# Shaping a minibinder against ribosome-recycling factor

The target, ribosome-recycling factor from Phycisphaerae: MPLDDILLDFEEQMEKAVAHLKHELSGVRTGRASPALVEHIQVDYYGSMTSLKSIAVIQIPEATQIQIKPFNPSDLKAIDRAISDSKLNLPTSSDGKSIRINLPPMSQDRRLQMVASTKSMGEHAKISIRNARRDANKLVDTEEKGKILTEDDAENAKEQIQELTKTYETKVDEAMEKKRHDILDV

The starting binder, 93 residues long: SLDDLLDELADFLEDDDDDVDDIYKVFFSIIEEFLEQGASAEDVFNAYEIVEAAYDSMDDDDAIKELLDQFLDILLNFAGSGESFEEFVEVFQ

Co-folded model of the target and the binder:
């Protein structure tokens, strides 16, 4: 296997591990309002199920409030019903023109639980990165034994693999720290 | 305790004179502890690091290196999002 292919496959596996981590972290609630919390909600719009994003402006006027302003004011009742039926258990209020959702505060104990649950996600991502390093180093050793790589080429390849490993472990740490700050609101 | 077992594994792997059977016994004790009390991701990661460091330091023709490779595969299964206990049992039979 050519050295360039070994390094490419290695980096692809590490990018997959970081992307998977970021996906898992995105499912962890931070207590801040975001359009993503509601924009996927399906509304019965003239007999057709349509995403909320398509028929309303979703705004974040405050860190803990979502405001939903329908493009057509006659849709307000259908939107309110869809939010209530979504089982998000979010309290809503209406002023006749828009719907407001106030997120309940997350306790400090709950925030600490959420941070703790994200730690395991980071550790799993690091194990995936370390396993990809082990597989890449095995391939380099195989190519050295087969005399396709010199001893110096194999040593240089392992140094590159180690540098990439460190880079991607840092990416894991950065994603974890960003999420921790978002959860703890610091 | 698991911390004591991990320290013992690290000590055995650092010593070039250790018997393969002793290394195997300590690792098996760690796995038994994971199964009895549950394996936290941190504990699995710490075990993986200890075994990986030893694996990387050994020559390709060292018989212990192949054993450590199997240990890393077992530890990856514990990290792999609830991989089945059946795969673990097959490796140890």

The site is a helical surface running mainly from Lys119 to Lys145 of the target. Its middle is strongly basic, with Arg130, Arg133, Arg134 and Lys138. Hydrophobic Ile127 lies to one side, and acidic Asp141 and Glu144 to the other. The binder faces this surface with helices 3 and 4 and the loop between them.

All structures and binding outcomes here are computed, and none has been measured. Each mutant carries one or more swaps and is compared with the parent sequence, meaning the best design so far.

## 1. S81N

With S81N, the modelled interface is essentially unchanged, and the parent sequence stays. Ser81, in binder helix 4, has no lasting contact with the target. The mutant cannot be placed reliably on the target, so what asparagine does there is unclear.

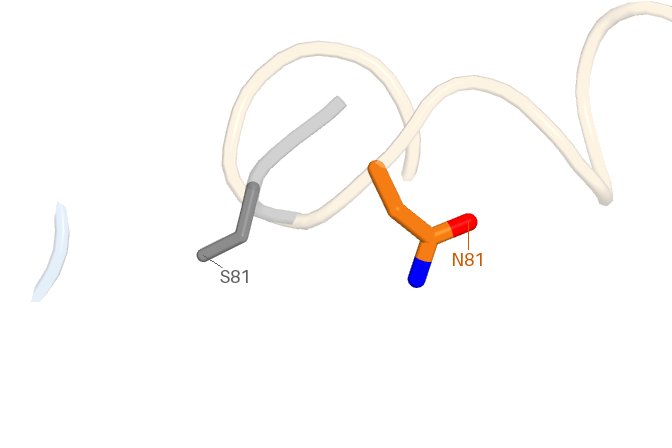
S81N, with no target residue near enough to draw; close-ups show the old side chain in gray, the new one in orange and target residues in blue. The close-ups each come from a single predicted structure, whose polar contacts are dashed; the text counts only contacts that most of the models share.

## 2. E52S

The modelled interface deteriorates with E52S, and the swap is dropped. Glu52, in binder helix 3, rests against target Arg130 and forms salt bridges with Arg130 and Arg133. The mutant's position is uncertain, but a short, neutral serine cannot supply that charge pairing, which probably explains the loss.

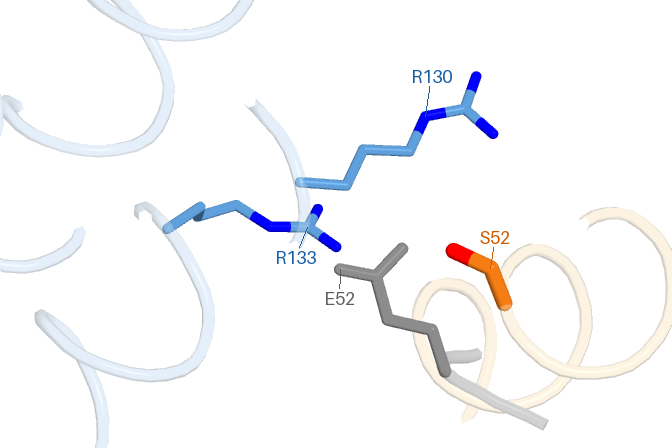
E52S beside target Arg130 and Arg133.

## 3. E52D

E52D improves the modelled interface, and this mutant becomes the parent sequence. Aspartate keeps the negative charge on a side chain one carbon shorter. It holds the salt bridge to target Arg133 but gives up the contacts with Arg130, and binder Phe45 also leaves Arg130. Comparison with serine suggests that the charge matters, though the contacts do not explain why the shorter acid does better.

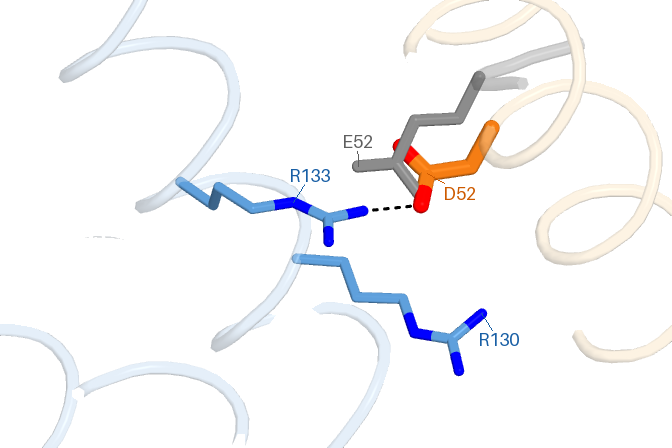
E52D beside target Arg130 and Arg133.

## 4. D69G

Under D69G the modelled interface deteriorates sharply, so Asp69 stays. From binder helix 4, this aspartate forms salt bridges with target Arg134 and Lys138, plus a backbone hydrogen bond to Arg134. No dependable arrangement emerges for the mutant. Glycine removes the charge and tends to destabilize helices, and either effect could contribute.

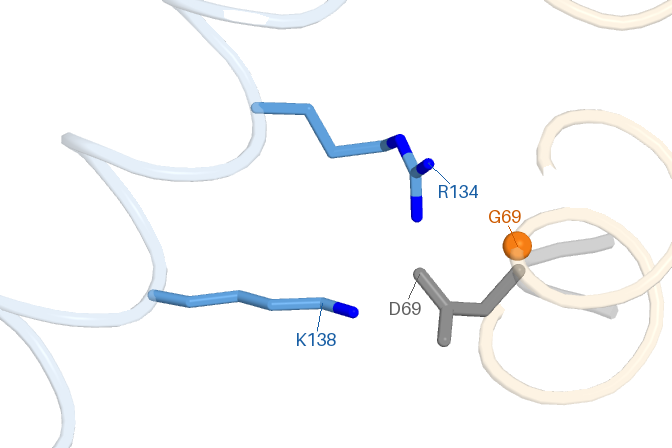
D69G with target Arg134 and Lys138.

## 5. D60R

The modelled interface improves with D60R, which is carried forward. In the parent sequence, loop residue Asp60 sits close to target Asp141, acid against acid. Arginine instead forms salt bridges with Asp141 and Glu144. Turning repulsion into attraction plausibly outweighs the arginine's new proximity to a like charge, target Lys158.

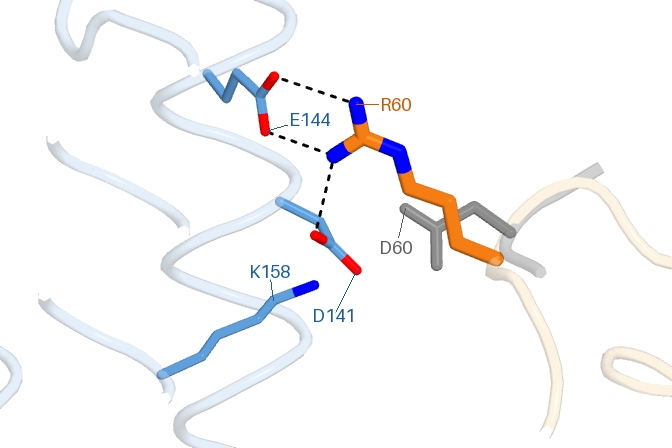
D60R among target Asp141, Glu144 and Lys158.

## 6. Y55W, D56M and E87N

Together, Y55W, D56M and E87N improve the modelled interface, and all enter the parent sequence. In binder helix 3, Tyr55 lies against target Arg134, while the larger tryptophan also covers Asn137 and Lys138. Binder Asp56 only grazes target Arg133 and Asn137, whereas methionine settles against Arg133. Loop position 87 makes no regular contact in either form.

Binder Arg60 also shifts, exchanging its salt bridge to target Asp141 for a hydrogen bond to that residue's backbone, and leaning on Glu144. Broader packing is a reasonable explanation for the gain, but no swap can be credited alone.

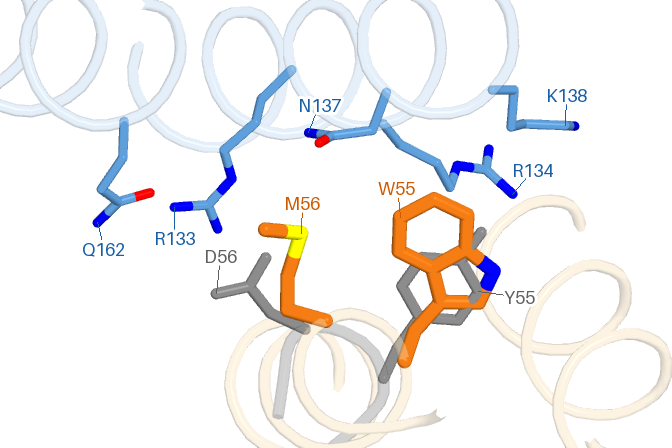
Y55W and D56M with target Arg133, Arg134, Asn137, Lys138 and Gln162.

## 7. D15E, S29E and E49I

With D15E, S29E and E49I, the modelled interface improves, and all are kept. Binder positions 15, in a loop, and 29, in helix 2, do not engage the target consistently before or after. In helix 3, Ile49 retains the packing of Glu49 against target Arg130 but loses the salt bridge.

Binder Asp52 now pairs with Arg130, and Arg60 trades its backbone hydrogen bond for a renewed salt bridge to target Asp141. Arginine has a hydrocarbon stem and a charged tip, so an isoleucine and an aspartate may suit Arg130 well together. The swaps' separate effects remain unknown.

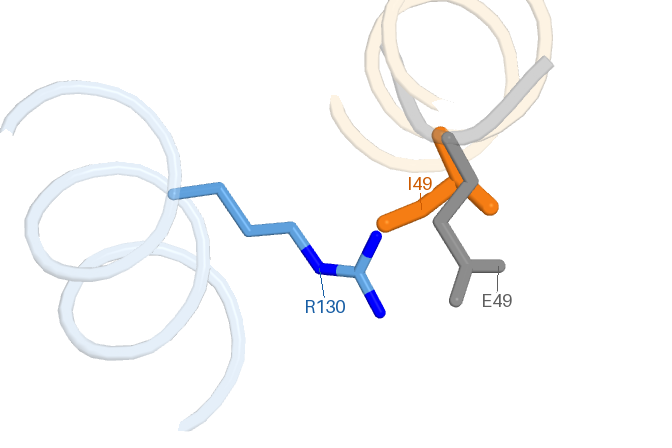
E49I next to target Arg130.

## 8. F45S

F45S makes the modelled interface deteriorate and is discarded. The ring of Phe45, in binder helix 3, lies across target Glu123, Lys126 and Ile127. Serine still touches Glu123 and Ile127 and hydrogen-bonds to Glu123, but no longer reaches Lys126. Neither that bond nor a new contact between binder Met56 and target Asn137 seems to compensate for the ring's nonpolar surface.

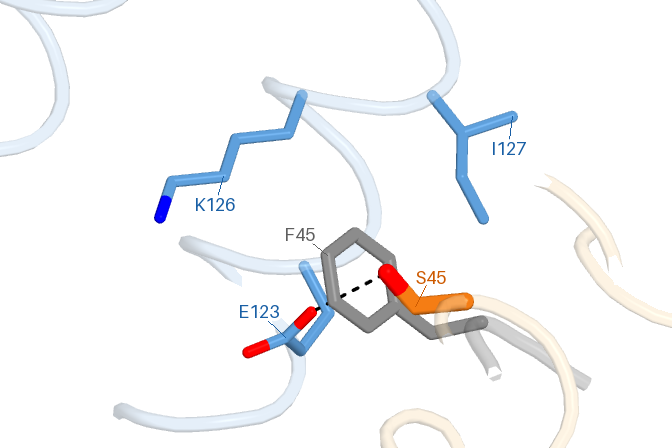
F45S facing target Glu123, Lys126 and Ile127.

## 9. L76Y

The modelled interface holds level with L76Y, and the parent sequence keeps leucine. Leu76, in binder helix 4, meets target Asn131. Tyrosine reaches Ile127 as well, and binder Tyr48 gains a hydrogen bond to the backbone of Asn131. Added contacts do not necessarily bring a predicted benefit.

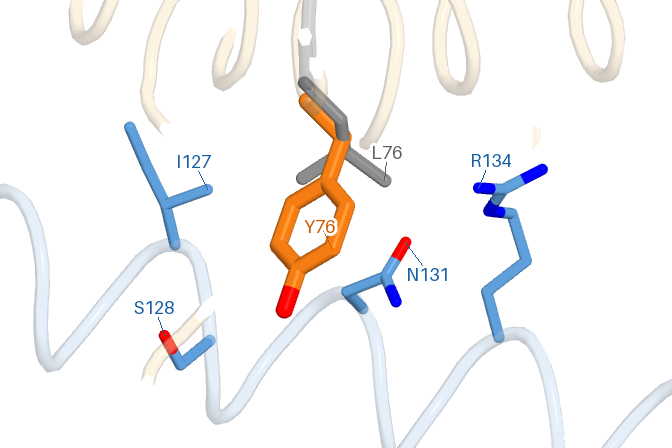
L76Y with target Ile127, Ser128, Asn131 and Arg134.

## 10. F27A

With F27A the modelled interface deteriorates, so Phe27 is retained. Neither residue at this position in binder helix 2 has a stable target contact, so the contacts do not explain the result. The large ring may support the binder's own fold.

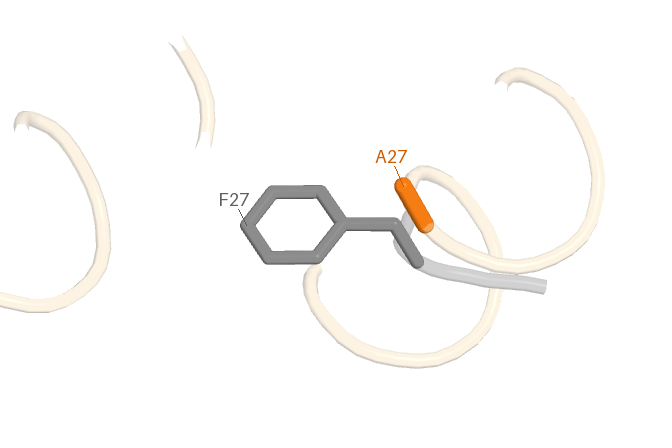
F27A, with no target residue close enough to show.

## 11. S40E

S40E leaves the modelled interface much as it is and is not adopted. This binder loop position makes no persistent target contact as serine or glutamate. An extra negative charge without a partner appears to offer little, even against a basic site.

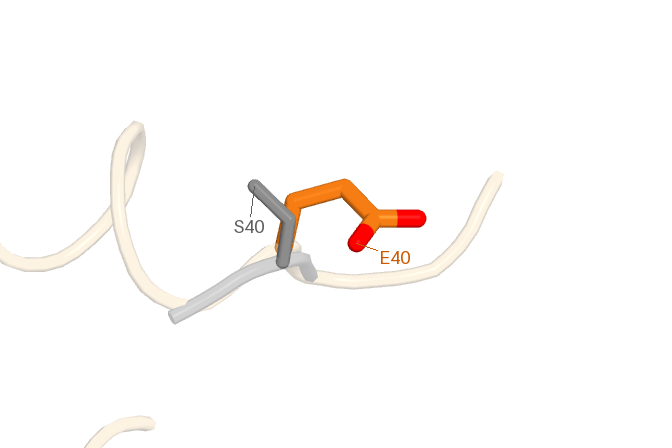
S40E, with no target residue within drawing range.

## 12. F45A, A79H and E83K

When F45A, A79H and E83K are combined, the modelled interface deteriorates greatly, and none is kept. Binder Ala45 touches target Glu123 but loses Lys126 and Ile127. In helix 4, Ala79 only brushes target His124 and Ile127, while histidine presses against them and hydrogen-bonds to His124. Loop position 83 has no regular target contact either way.

Elsewhere, binder Tyr48 gains a hydrogen bond to the backbone of target Asn131, and Ile49 leaves target Arg130. Given F45S, losing the ring probably contributes, but the blame cannot be apportioned.

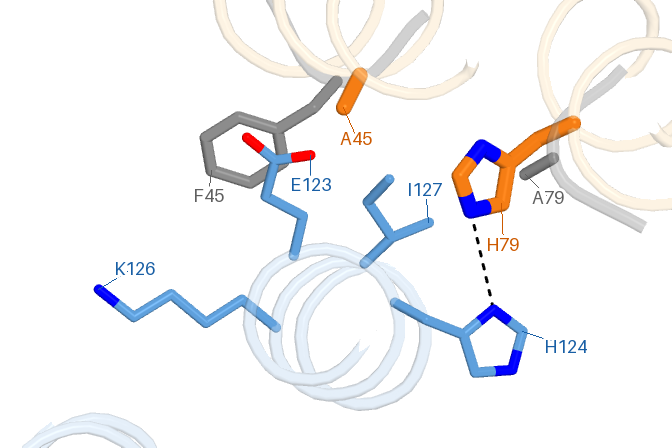
F45A and A79H with target Glu123, His124, Lys126 and Ile127.

## 13. A79R

The modelled interface deteriorates severely with A79R, and the parent sequence stands. Binder Ala79 lies just within reach of target His124 and Ile127, and the mutant has no trustworthy placement. A long, positive side chain may crowd this spot or be repelled by the basic surface nearby.

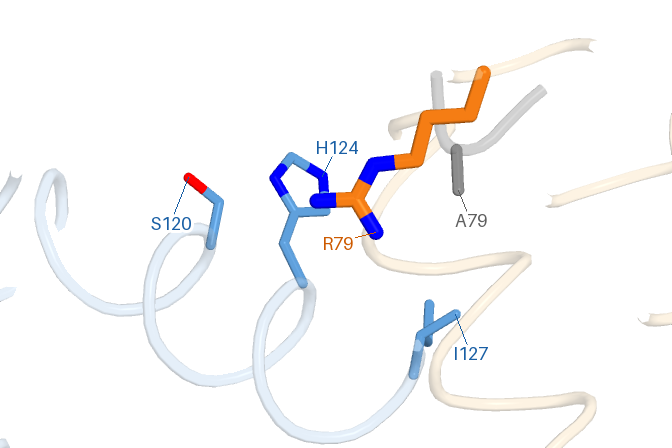
A79R laid onto the parent sequence's pose, near target Ser120, His124 and Ile127.

## 14. F45Y

F45Y makes no appreciable difference to the modelled interface, so Phe45 remains. Tyrosine covers the same target residues, Glu123, Lys126 and Ile127. Set beside the serine mutant, this suggests that the bulky ring is what counts, with the hydroxyl merely tolerated.

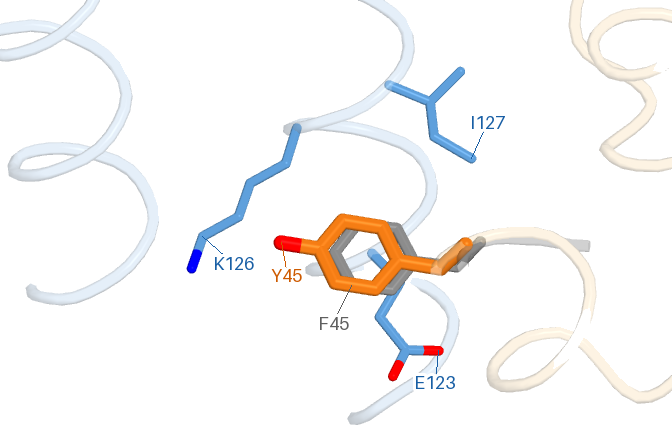
F45Y facing target Glu123, Lys126 and Ile127.

## 15. I49L, D52G and D69A

With I49L, D52G and D69A, the modelled interface deteriorates steeply, and the mutant is set aside. In the parent sequence, Ile49 and Asp52 lie against target Arg130, Asp52 pairs with Arg130 and Arg133, and Asp69 pairs with Arg134 and Lys138. The mutant's contacts cannot be assigned reliably. Removing these acids is the likeliest cause, in line with E52S and D69G, although no swap is isolated here.

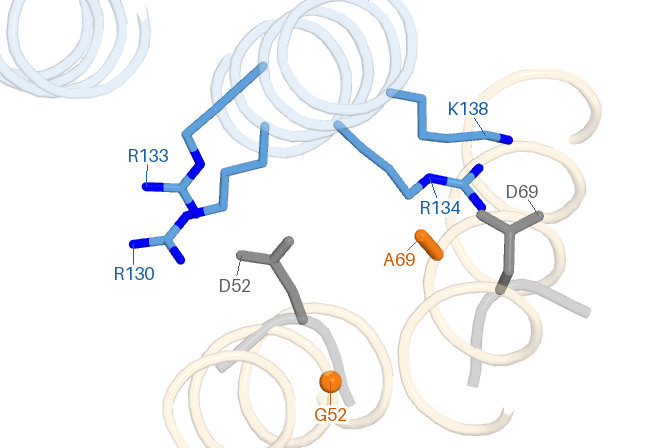
D52G and D69A laid onto the parent sequence's pose, with target Arg130, Arg133, Arg134 and Lys138.

## 16. R60S, L76Y and G80L

R60S, L76Y and G80L leave the modelled interface about the same, and none is carried forward. Binder Arg60 lies along target Asp141, Glu144 and Lys145 and forms salt bridges with the acids. Serine keeps only a packing contact with Asp141.

In binder helix 4, Tyr76 again adds target Ile127, and Leu80 reaches target His124 where glycine has no steady partner. The hydrogen bond from binder Tyr48 to the target's Asn131 backbone also appears. These gains may offset the lost salt bridges, or much of the benefit of D60R may come simply from removing aspartate.

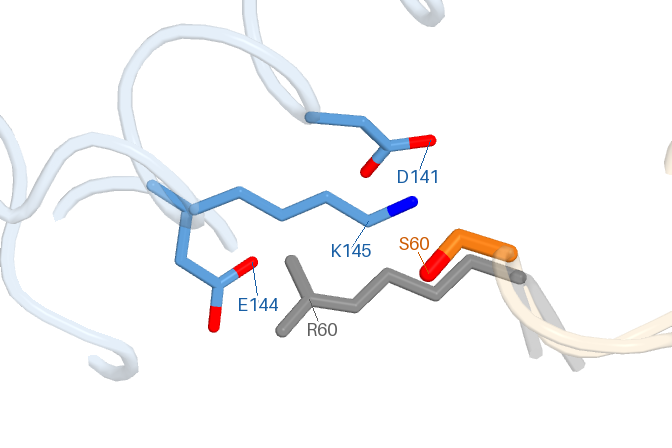
R60S with target Asp141, Glu144 and Lys145.

## 17. A41E, Y48N and L76I

Under A41E, Y48N and L76I, the modelled interface deteriorates heavily, and all are dropped. Each position keeps its packing partner: in binder helix 3, residue 41 meets target Ser120 and residue 48 meets Ile127, while residue 76 still meets Asn131. Glu41 even adds a hydrogen bond to Ser120, and Asn48 another to target Arg130.

However, binder Ile49 loses Arg130, and Arg60 loses its salt bridge to target Asp141. Such scattered losses suggest a shift in how the binder sits, without showing which swap is responsible.

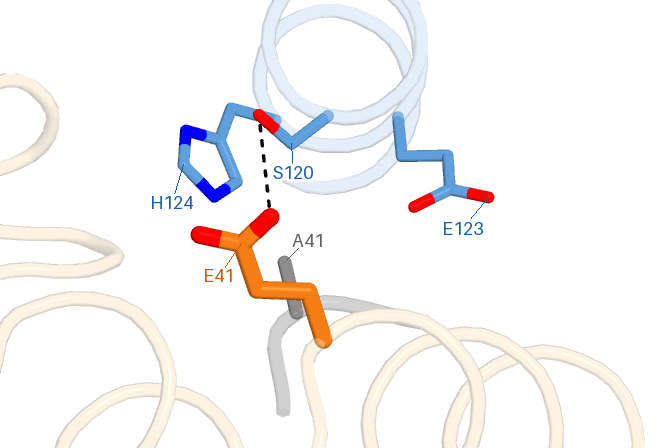
A41E near target Ser120, Glu123 and His124.

## 18. E42V

The modelled interface deteriorates with E42V, so glutamate stays. Glu42, in binder helix 3, forms a salt bridge with target Lys119, whereas valine only skims Glu123. Losing this charge pair at the end of the site probably accounts for the decline.

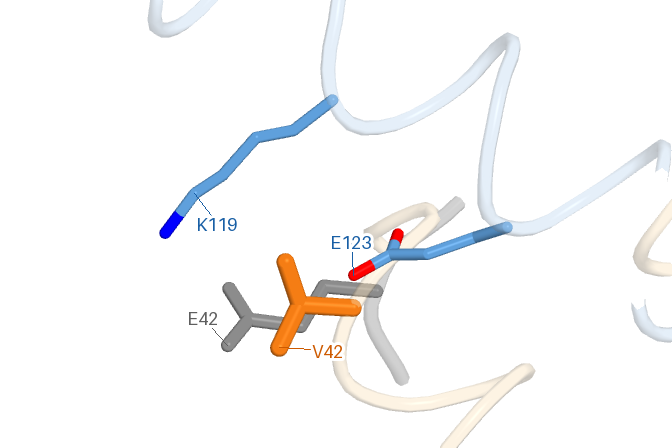
E42V with target Lys119 and Glu123.

## What the target asks of a binder

The best design overall: SLDDLLDELADFLEEDDDDVDDIYKVFFEIIEEFLEQGASAEDVFNAYIIVDAAWMSMDRDDAIKELLDQFLDILLNFAGSGESFENFVEVFQ

It carries D15E, S29E, E49I, E52D, Y55W, D56M, D60R and E87N. Its modelled interface is greatly improved over the starting one and is predicted with confidence.

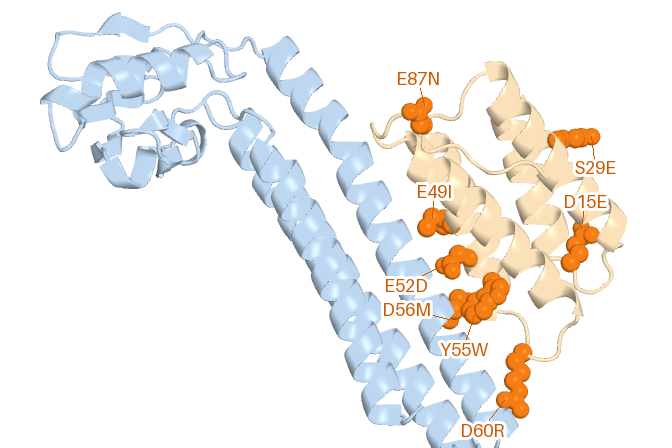
The whole final complex, with the target in pale blue, the binder in pale orange and side chains that differ from the start as orange spheres.

The predictions favor acids placed directly opposite the target's basic residues. Binder Glu42 meets Lys119, Asp52 meets Arg130 and Arg133, and Asp69 meets Arg134 and Lys138. At position 52, aspartate is preferred to glutamate. Binder Asp73 also pairs with Arg134, though no mutant tests it. Near target Asp141 and Glu144 the preference reverses: arginine at binder position 60 does better than aspartate, although a neutral residue may suffice.

Around these charges, the predictions favor substantial nonpolar surfaces. Binder position 45 suits phenylalanine or tyrosine over target Glu123, Lys126 and Ile127. Binder Ile49, Trp55 and Met56 lie against the central arginines, with support only from combined swaps. Ala41, Tyr48, Leu72 and Leu76 complete the binder's face, and tyrosine is tolerated at 76.

The predictions argue against removing the acids at binder positions 42, 52 and 69, placing aspartate at 60, or putting arginine at 79. They also disfavor shrinking Phe45, or even Phe27, which has no steady contact with the target.